# Reading the interface of a minibinder against a DUF3783 protein

The target, a DUF3783 domain-containing protein from Anaerocolumna: MKETIVLFNIPVREKRLKIGKALLPLGIAVKAADKKDYLQSIDYLAGYKDMSGIKDIYDGSELEGEMIVMAGLSGAKMETVLTALKKAGVQKTCLKAVLTDTNRFWTAPELYEELIKEYNKMNEQP

The starting binder, a helical minibinder of 67 residues: MSEEEIEELVEEYMRQGPHLFDGVLLHVEDPELRRAFLEARERGDRERMRELLREMLRGIFERAARR

Folding the sequences together gives this model.
């Protein structure tokens, strides 16, 4: 599997470029997902070629926050990426996930809702 | 990797939850560490989870350094 980082709802171009520059030395592909494609599965957006695309265009709301999905990274490389993202200005509130067999067929809105639910559970909101 | 950096990673994993820290579990070769972490998670023992994540991360970086 090709090592890939997929960015969701990071609209400021300068921030996306900082992320790309920070990851360049690691040789990891960086893709910015387009909201029109949010009916597709996460692994389709990460670049799996054997997936048939869904022909309908997503016209719903953007995610309520930033999300980053890491696909195909080794353990040590995953930690290096997390550190590089922090140095590039990615905030603690940005939701982050690894692409797994559990979540690979979910859409970005579905994954985001699961991540926000788990984030709130881990951090106990008042 | 410094102990400070390890602590920052542990806190990020604990902040984000299972869809992130499952990535660490995929790279842990010791089944006892994996089991202990899942047991700590099931009973909500957050300090034990942090302790186990530190151990997992140290092992991953030691293996990477030998290559």
């Amino acid at each position: 599997m090709k090592e890939t980082i997929v960015l969701f709802n990071i609209p400021v171009r300068e921030k996306r470029l900082k992320i790309g520059k920070a990851l360049l030395p690691l040789g990891i592909a960086v893709k910015a997902a387009d909201k029109k494609d949010y009916l597709q599965s996460i692994d389709y957006l990460a670049g799996y070629k054997d997936m048939s695309g869904i022909k309908d265009i997503y016209d719903g709301s953007e995610l309520e926050g930033e999300m980053i999905v890491m696909a195909g990274l080794s353990g040590a490389k995953m930690e290096t990426v997390l550190t590089a993202l922090k140095k590039a200005g990615v905030q603690k509130t940005c939701l982050k996930a690894v692409l797994t067999d559990t979540n690979r067929f979910w859409t970005a809105p579905e994954l985001y809702e699961e991540l926000i639910k788990e984030y709130n559970k881990m951090n106990e909101q008042p | 990797m410094s102990e400070e950096e390890i602590e920052e990673l542990v806190e990020e994993y604990m902040r984000q939850g299972p869809h992130l820290f499952d990535g660490v579990l995929l790279h842990v070769e010791d089944p006892e560490l994996r089991r202990a972490f899942l047991e700590a998670r099931e009973r909500g023992d957050r300090e034990r989870m942090r302790e186990l994540l530190r151990e997992m991360l140290r092992g991953i970086f030691e293996r990477a350094a030998r290559r």

The site on the target centres on a strand running from Leu95 to Val98. One neighbouring helix supplies Met78, Glu79, Leu82 and Lys86, and another supplies Glu118, Tyr119, Met122 and Asn123.

All structures and binding effects described here are computed, not measured. Each variant is compared with its parent, the best design up to that point, and every substitution is in the binder.

## 1. Glutamine 16 to methionine

Q: Binder Gln16 hydrogen-bonds to the backbone of target Cys94 and Lys96 and rests against Leu95, Lys96 and Tyr119. What is the likely effect of changing it to methionine?

A: Likely a loss in predicted binding. Met16 still touches target Leu95 and Tyr119 but forms neither hydrogen bond, a loss that seems to go uncompensated in this parent.

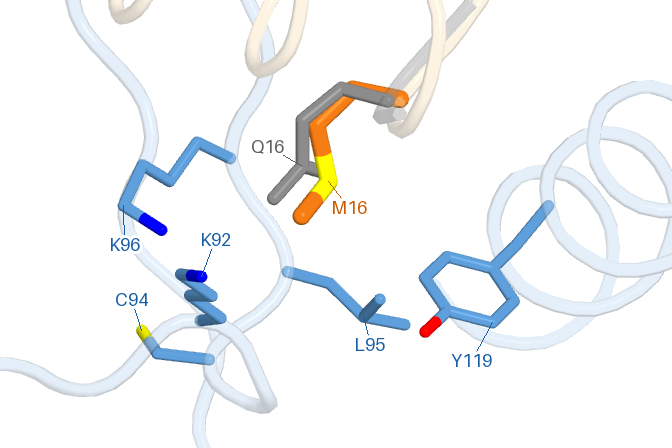
Glutamine 16 (gray) to methionine (orange), with target Lys92, Cys94, Leu95, Lys96 and Tyr119 in blue. Only one of the repeated predictions is pictured each time, with dashes for its possible hydrogen bonds; the text follows the consensus of the predictions, so the two can differ.

## 2. Phenylalanine 21 to glutamine

Q: Binder Phe21 only grazes target Met122. Would glutamine here be a step backward?

A: No, it is a predicted step forward, and this variant becomes the parent. Gln21 also just grazes Met122, while binder Met14 loses contact with Met122 and binder His19 with target Glu114. These contacts do not explain the gain.

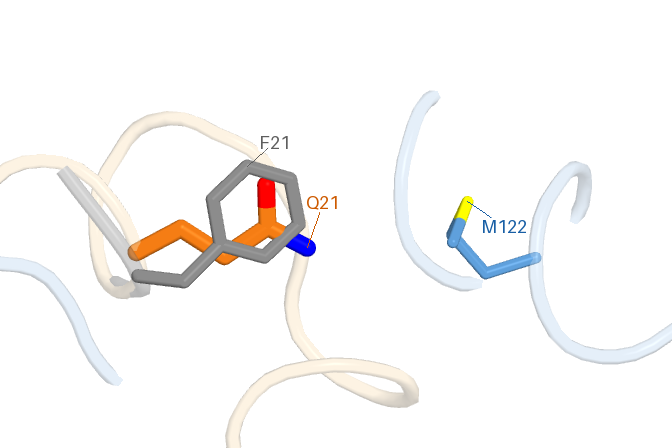
Phenylalanine 21 to glutamine, with target Met122.

## 3. Arginine 15 to lysine

Q: Binder Arg15 lies against target Tyr119, Asn123 and the similarly charged Lys92, and its backbone hydrogen-bonds to Asn123. Would a lysine variant lose grip on the target?

A: Yes, its grip is expected to loosen. Lys15 keeps the backbone bond but no longer reaches target Tyr119. Since the charge is unchanged, arginine's length and flat, polar tip may be what matter.

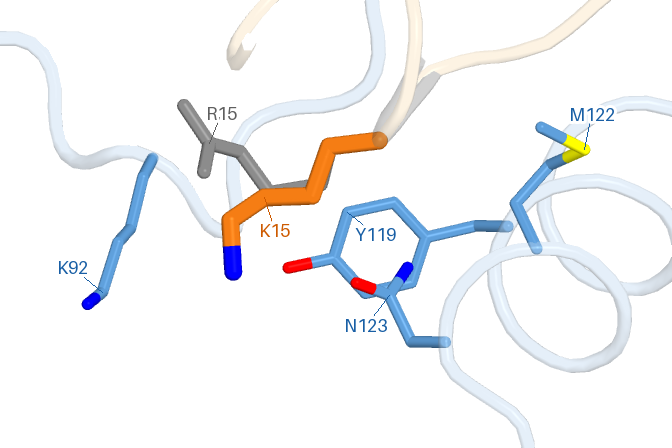
Arginine 15 to lysine, with target Lys92, Tyr119, Met122 and Asn123.

## 4. Aspartate 22 to threonine

Q: Binder Asp22 brushes target Thr100. True or false: threonine here would favor binding relative to the parent.

A: False; predicted binding is about the same, and Asp22 stays. Thr22 settles against target Val98 and Thr100, but the added contact brings no evident benefit.

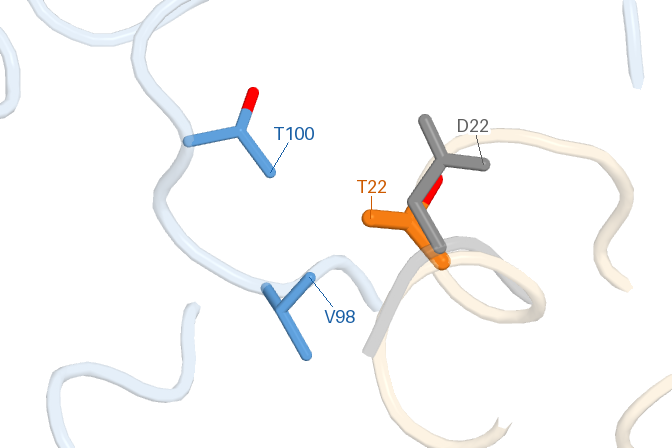
Aspartate 22 to threonine, with target Val98 and Thr100.

## 5. Glutamine 16 to lysine

Q: Binder Gln16 bonds to the target backbone at Cys94 and Lys96. Is lysine here an upgrade?

A: No, it is a large predicted downgrade. The variant cannot be placed reliably on the target, so its contacts are unknown. Repulsion from target Lys92 and Lys96 is a plausible cause.

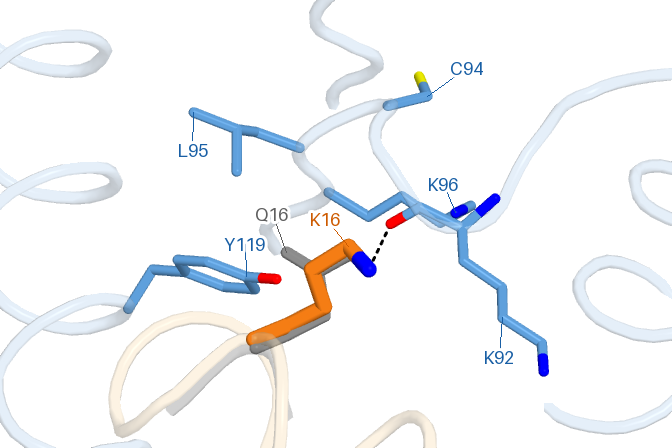
Glutamine 16 to lysine, with target Lys92, Cys94, Leu95, Lys96 and Tyr119.

## 6. Histidine 19 to serine

Q: Binder His19 shares a backbone-to-backbone hydrogen bond with target Val98, bonds to Asn103 and touches Trp106 and Leu115. What is the likely effect of changing it to serine?

A: Likely a gain in predicted binding, and Ser19 is carried forward. It keeps the Val98 bond and hydrogen-bonds to target Glu118 through both backbone and side chain. Binder Met14 regains target Met122, while binder Gln16 leaves target Tyr119. A small hydroxyl side chain probably suits the Glu118 carboxylate better than a bulky ring does.

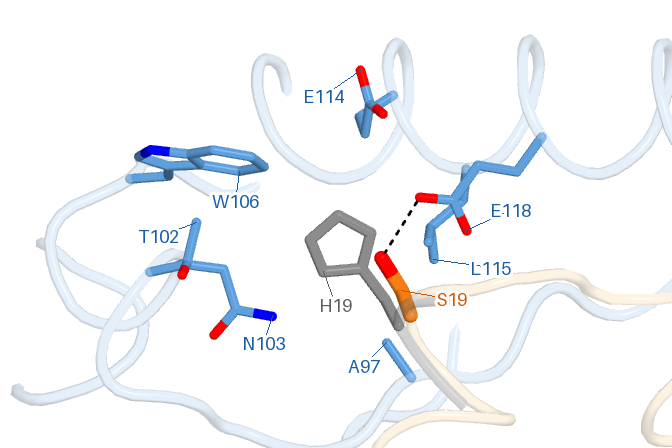
Histidine 19 to serine, with target residues including Asn103, Trp106, Leu115 and Glu118.

## 7. Glutamate 12 to aspartate and glutamine 16 to glutamate

Q: Binder Glu12 forms a salt bridge with target Lys96, and binder Gln16 bonds to the backbone of target Cys94 and Lys96. Would aspartate at 12 with glutamate at 16 be a step backward?

A: Yes, modelled binding worsens. Asp12 pairs with target Lys86 instead, and Glu16 takes over the Lys96 bridge but lacks the Cys94 bond. Binder Arg15 now sits near the positive Lys96, and binder Tyr13 and Leu20 lose some packing. The rearranged charges may fit less well, though neither substitution can be blamed alone.

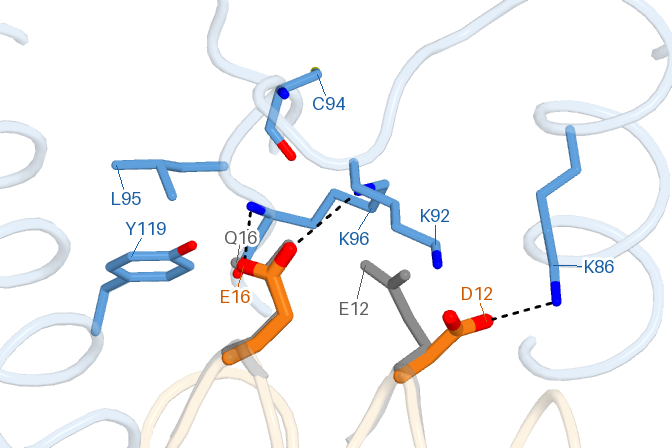
Glutamate 12 to aspartate and glutamine 16 to glutamate, with target residues including Lys86, Cys94 and Lys96.

## 8. Arginine 15 to phenylalanine

Q: Binder Arg15 touches target Tyr119 and the positive Lys92, with a backbone bond to Asn123. Would a phenylalanine variant lose grip?

A: Yes, its predicted grip loosens. Phe15 keeps those contacts without the charge conflict, and binder Gln16 gains a bond to the Lys92 backbone, but binder Arg46 no longer rests on target Met122. The contacts offer no clear explanation.

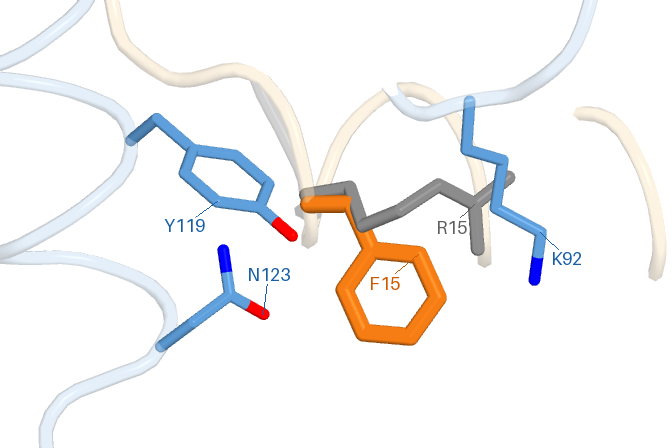
Arginine 15 to phenylalanine, with target Lys92, Tyr119 and Asn123.

## 9. Glycine 23 to valine

Q: Binder Gly23 makes only faint contact with target Met78 and Val98. True or false: valine here would favor binding.

A: False; it is predicted to disfavor binding strongly. Val23 presses against both residues, while binder Tyr13 loses target Met78 and binder Arg46 loses its packing with target Met122. The gap is probably too tight for a branched side chain.

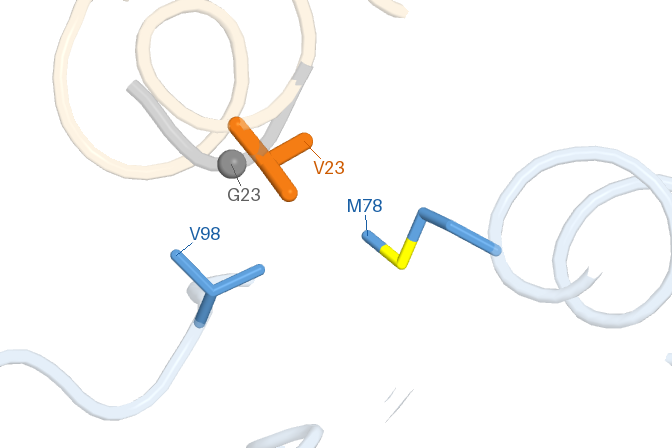
Glycine 23 to valine, with target Met78 and Val98.

## 10. Glutamine 16 to leucine

Q: Binder Gln16 lies along target Leu95 and Lys96 and hydrogen-bonds to the backbone there. Is leucine an upgrade over the parent?

A: No, it is a predicted sideways move, and the parent stays. Leu16 keeps the packing without the hydrogen bonds. Binder Glu5 gains a salt bridge with target Lys87 and the charge of binder Arg15 moves off target Lys92, while binder Glu12 and Leu20 lose some packing. Gains and losses may roughly cancel.

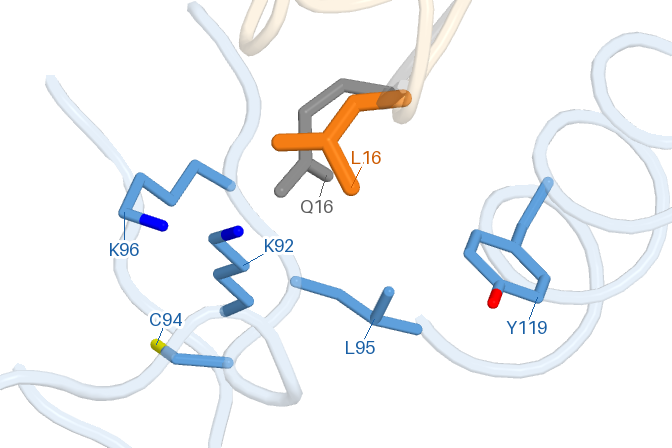
Glutamine 16 to leucine, with target Lys92, Cys94, Leu95, Lys96 and Tyr119.

## 11. Glutamine 16 to tryptophan and glycine 23 to methionine

Q: Binder Gln16 bonds to the backbone of target Cys94 and Lys96, and binder Gly23 skims target Met78 and Val98. What is the likely effect of tryptophan at 16 with methionine at 23?

A: Likely a large loss in predicted binding. Trp16 touches target Cys94, Leu95 and Tyr119, and Met23 touches target Leu73, Ser74, Met78 and Val98. However, the hydrogen bonds at position 16 disappear, as does the one from binder Arg15 to target Asn123. The added bulk may wedge the surfaces apart, but the two effects cannot be separated.

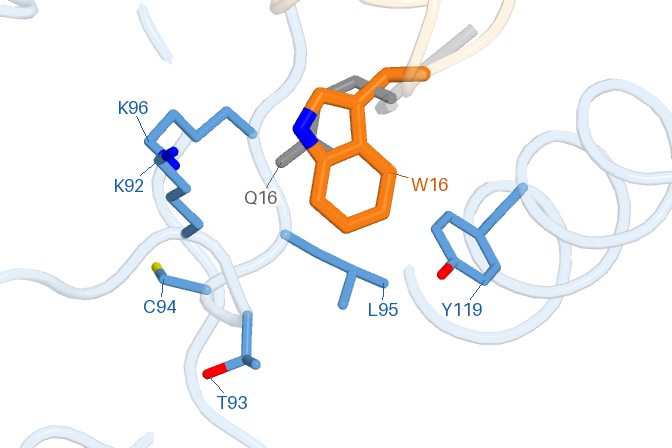
Glutamine 16 to tryptophan, with target Lys92 through Lys96 and Tyr119.

## 12. Leucine 20 to tyrosine

Q: Binder Leu20 nestles among target Met78, Leu82, Lys96 and Ala97. Would tyrosine here be a step backward?

A: Yes, computed binding worsens. Tyr20 reaches target Met70 but leaves Leu82, and binder Tyr13 loses its contacts with target Met78 and Glu79. This largely nonpolar hollow seems to suit leucine better than a long ring with a polar tip.

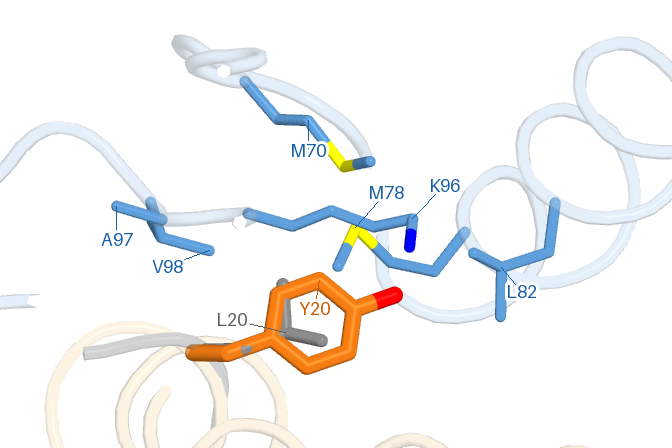
Leucine 20 to tyrosine, with target Met70, Met78, Leu82 and Lys96 through Val98.

## 13. Methionine 14 to tryptophan

Q: Binder Met14 rests against target Met122. Would a tryptophan variant lose grip?

A: Yes, its grip is expected to loosen greatly. Trp14 still meets Met122, but binder Gln16 loses its bond to target Cys94, and packing changes at binder Glu12 and Tyr13. The rigid ring may disturb how the binder's first helix sits.

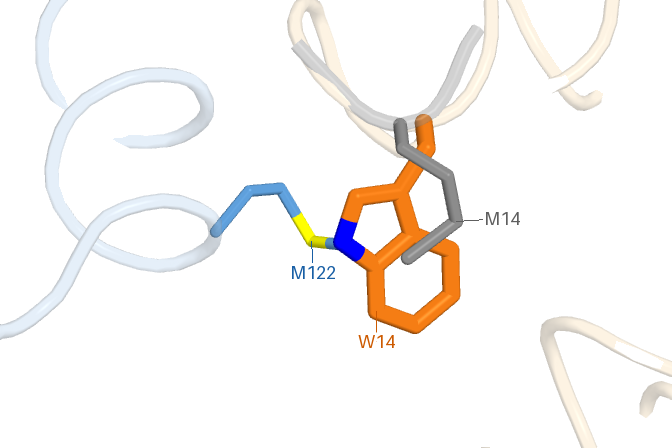
Methionine 14 to tryptophan, with target Met122.

## 14. Tyrosine 13 to lysine and glutamine 16 to methionine

Q: Binder Tyr13 touches target Met78, Glu79 and Leu82 and hydrogen-bonds to Glu79, while binder Gln16 bonds to the backbone of target Cys94 and Lys96. True or false: lysine at 13 with methionine at 16 would favor binding.

A: True, according to the prediction, and both substitutions enter the parent. Lys13 forms a salt bridge with target Glu79, and Met16 lies against target Leu95, Lys96 and Tyr119, though binder Leu20 loses target Met78. The charge pair and nonpolar packing may outweigh the lost hydrogen bonds. Met16 alone fares worse in variant 1, but that parent differs, so the credit belongs to the pair.

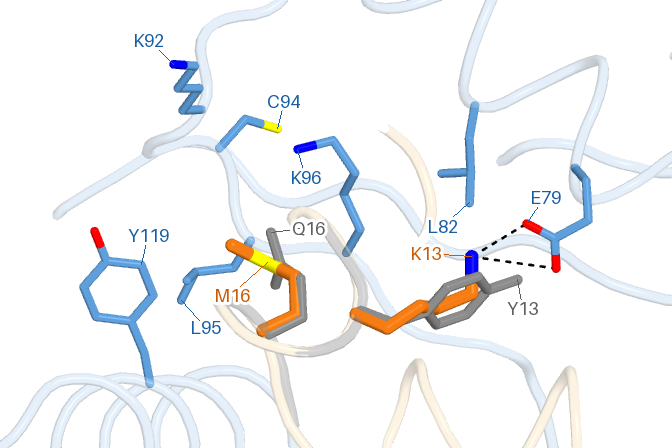
Tyrosine 13 to lysine and glutamine 16 to methionine, with target residues including Glu79, Leu82, Leu95, Lys96 and Tyr119.

## 15. Glutamate 8 to arginine

Q: Binder Glu8 forms a salt bridge with target Lys86. Is arginine here an upgrade?

A: No, it is a predicted downgrade. Arg8 touches Lys86, probably turning attraction into repulsion, and binder Met16 loses contact with target Lys96.

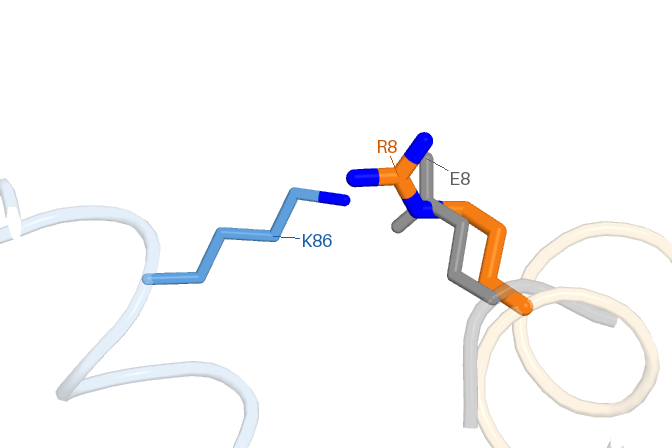
Glutamate 8 to arginine, with target Lys86.

## 16. Glutamate 8 to serine and glutamate 12 to glutamine

Q: Binder Glu8 and Glu12 pair with target Lys86 and Lys96, respectively. What is the likely effect of serine at 8 with glutamine at 12?

A: Likely a large loss in predicted binding. The binder shifts position, leaving Ser8 without a lasting partner and Gln12 against target Glu110. Binder Leu9, Met14 and Met16 all lose contacts. Together, the salt bridges probably hold the first helix in register.

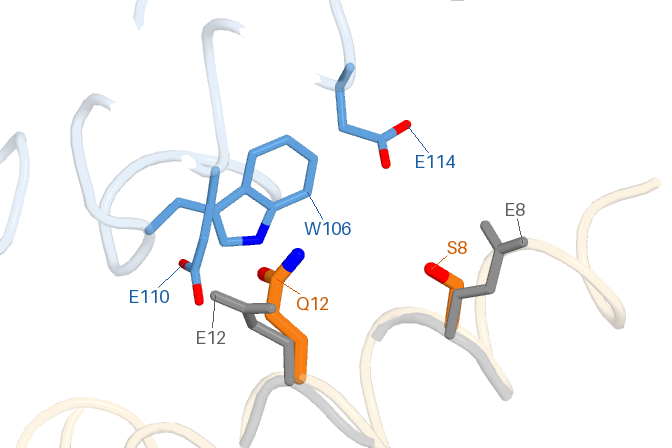
Glutamate 8 to serine and glutamate 12 to glutamine, with the parent overlaid on the new pose and target Trp106, Glu110 and Glu114 drawn.

## 17. Leucine 20 to lysine

Q: Binder Leu20 now touches target Leu82 and Lys96. Would lysine here be a step backward?

A: Yes, predicted binding worsens sharply. No dependable bound arrangement emerges. Burying a positive charge in a nonpolar hollow beside target Lys96 is probably costly.

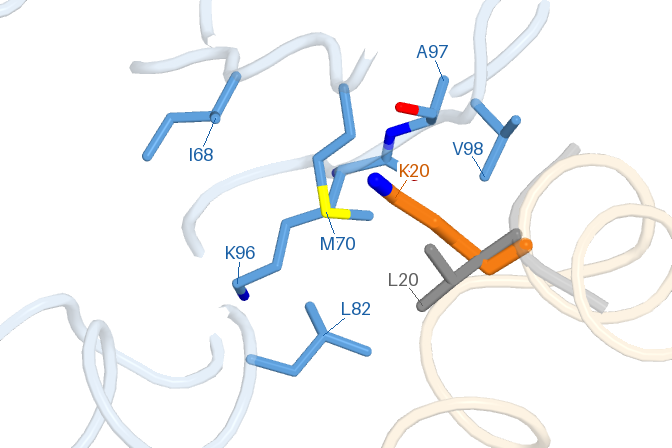
Leucine 20 to lysine, overlaid on the parent's pose, with target Ile68, Met70, Leu82 and Lys96 through Val98.

## 18. Methionine 14 to tryptophan

Q: In the parent carrying Lys13 and Met16, binder Met14 still leans on target Met122. Would a tryptophan variant of this parent lose grip?

A: Yes, its modelled grip loosens greatly. Trp14 keeps the Met122 contact, but binder Arg46 loses its packing there. Similar outcomes in two parents suggest that the ring is too bulky for this spot.

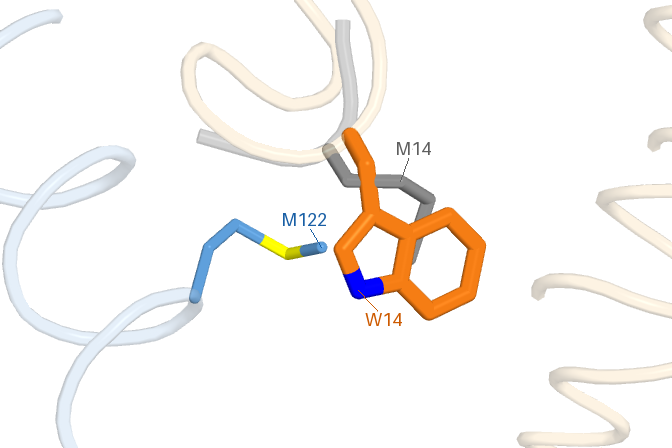
Methionine 14 to tryptophan, with target Met122.

## The final design

The best design overall is variant 14: MSEEEIEELVEEKMRMGPSLQDGVLLHVEDPELRRAFLEARERGDRERMRELLREMLRGIFERAARR

It carries tyrosine 13 to lysine, glutamine 16 to methionine, histidine 19 to serine and phenylalanine 21 to glutamine. Its predicted binding is far better than that of the starting binder, and its interface is modelled with confidence.

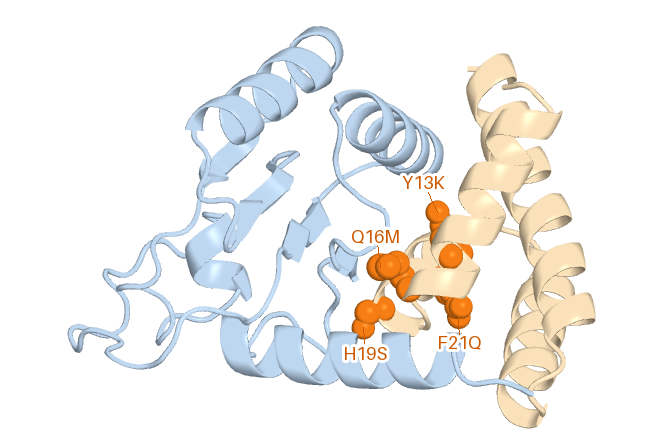
The final complex, with the target pale blue, the binder pale orange and the side chains that differ from the start as orange spheres.

## What this target wants from a binder

The predictions favor complementary charges along the binder's first helix: Glu8 and Glu12 facing target Lys86 and Lys96, and Lys13, tested only alongside Met16, facing target Glu79. Reversing the charge at 8 or neutralizing both glutamates is disfavored.

In the centre, they favor moderate nonpolar side chains: binder Leu20 against target Leu82 and Lys96, and binder Met14 against target Met122. Binder position 16 accepts glutamine or leucine, or methionine when paired with Lys13. Arginine fares better at 15 than lysine or phenylalanine, and glutamine better at 21 than phenylalanine, though the contacts do not settle why.

Beside the target strand, they favor small residues: binder Ser19, which bonds to target Val98 and Glu118, and binder Gly23. Binder Leu9, Pro18, His27, Arg46, Leu57, Ile60 and Phe61 also line the interface but are untested.

The predictions argue against lysine at binder positions 16 and 20, and against extra bulk at 14, 20 and 23, where a larger side chain tends to cost contacts elsewhere.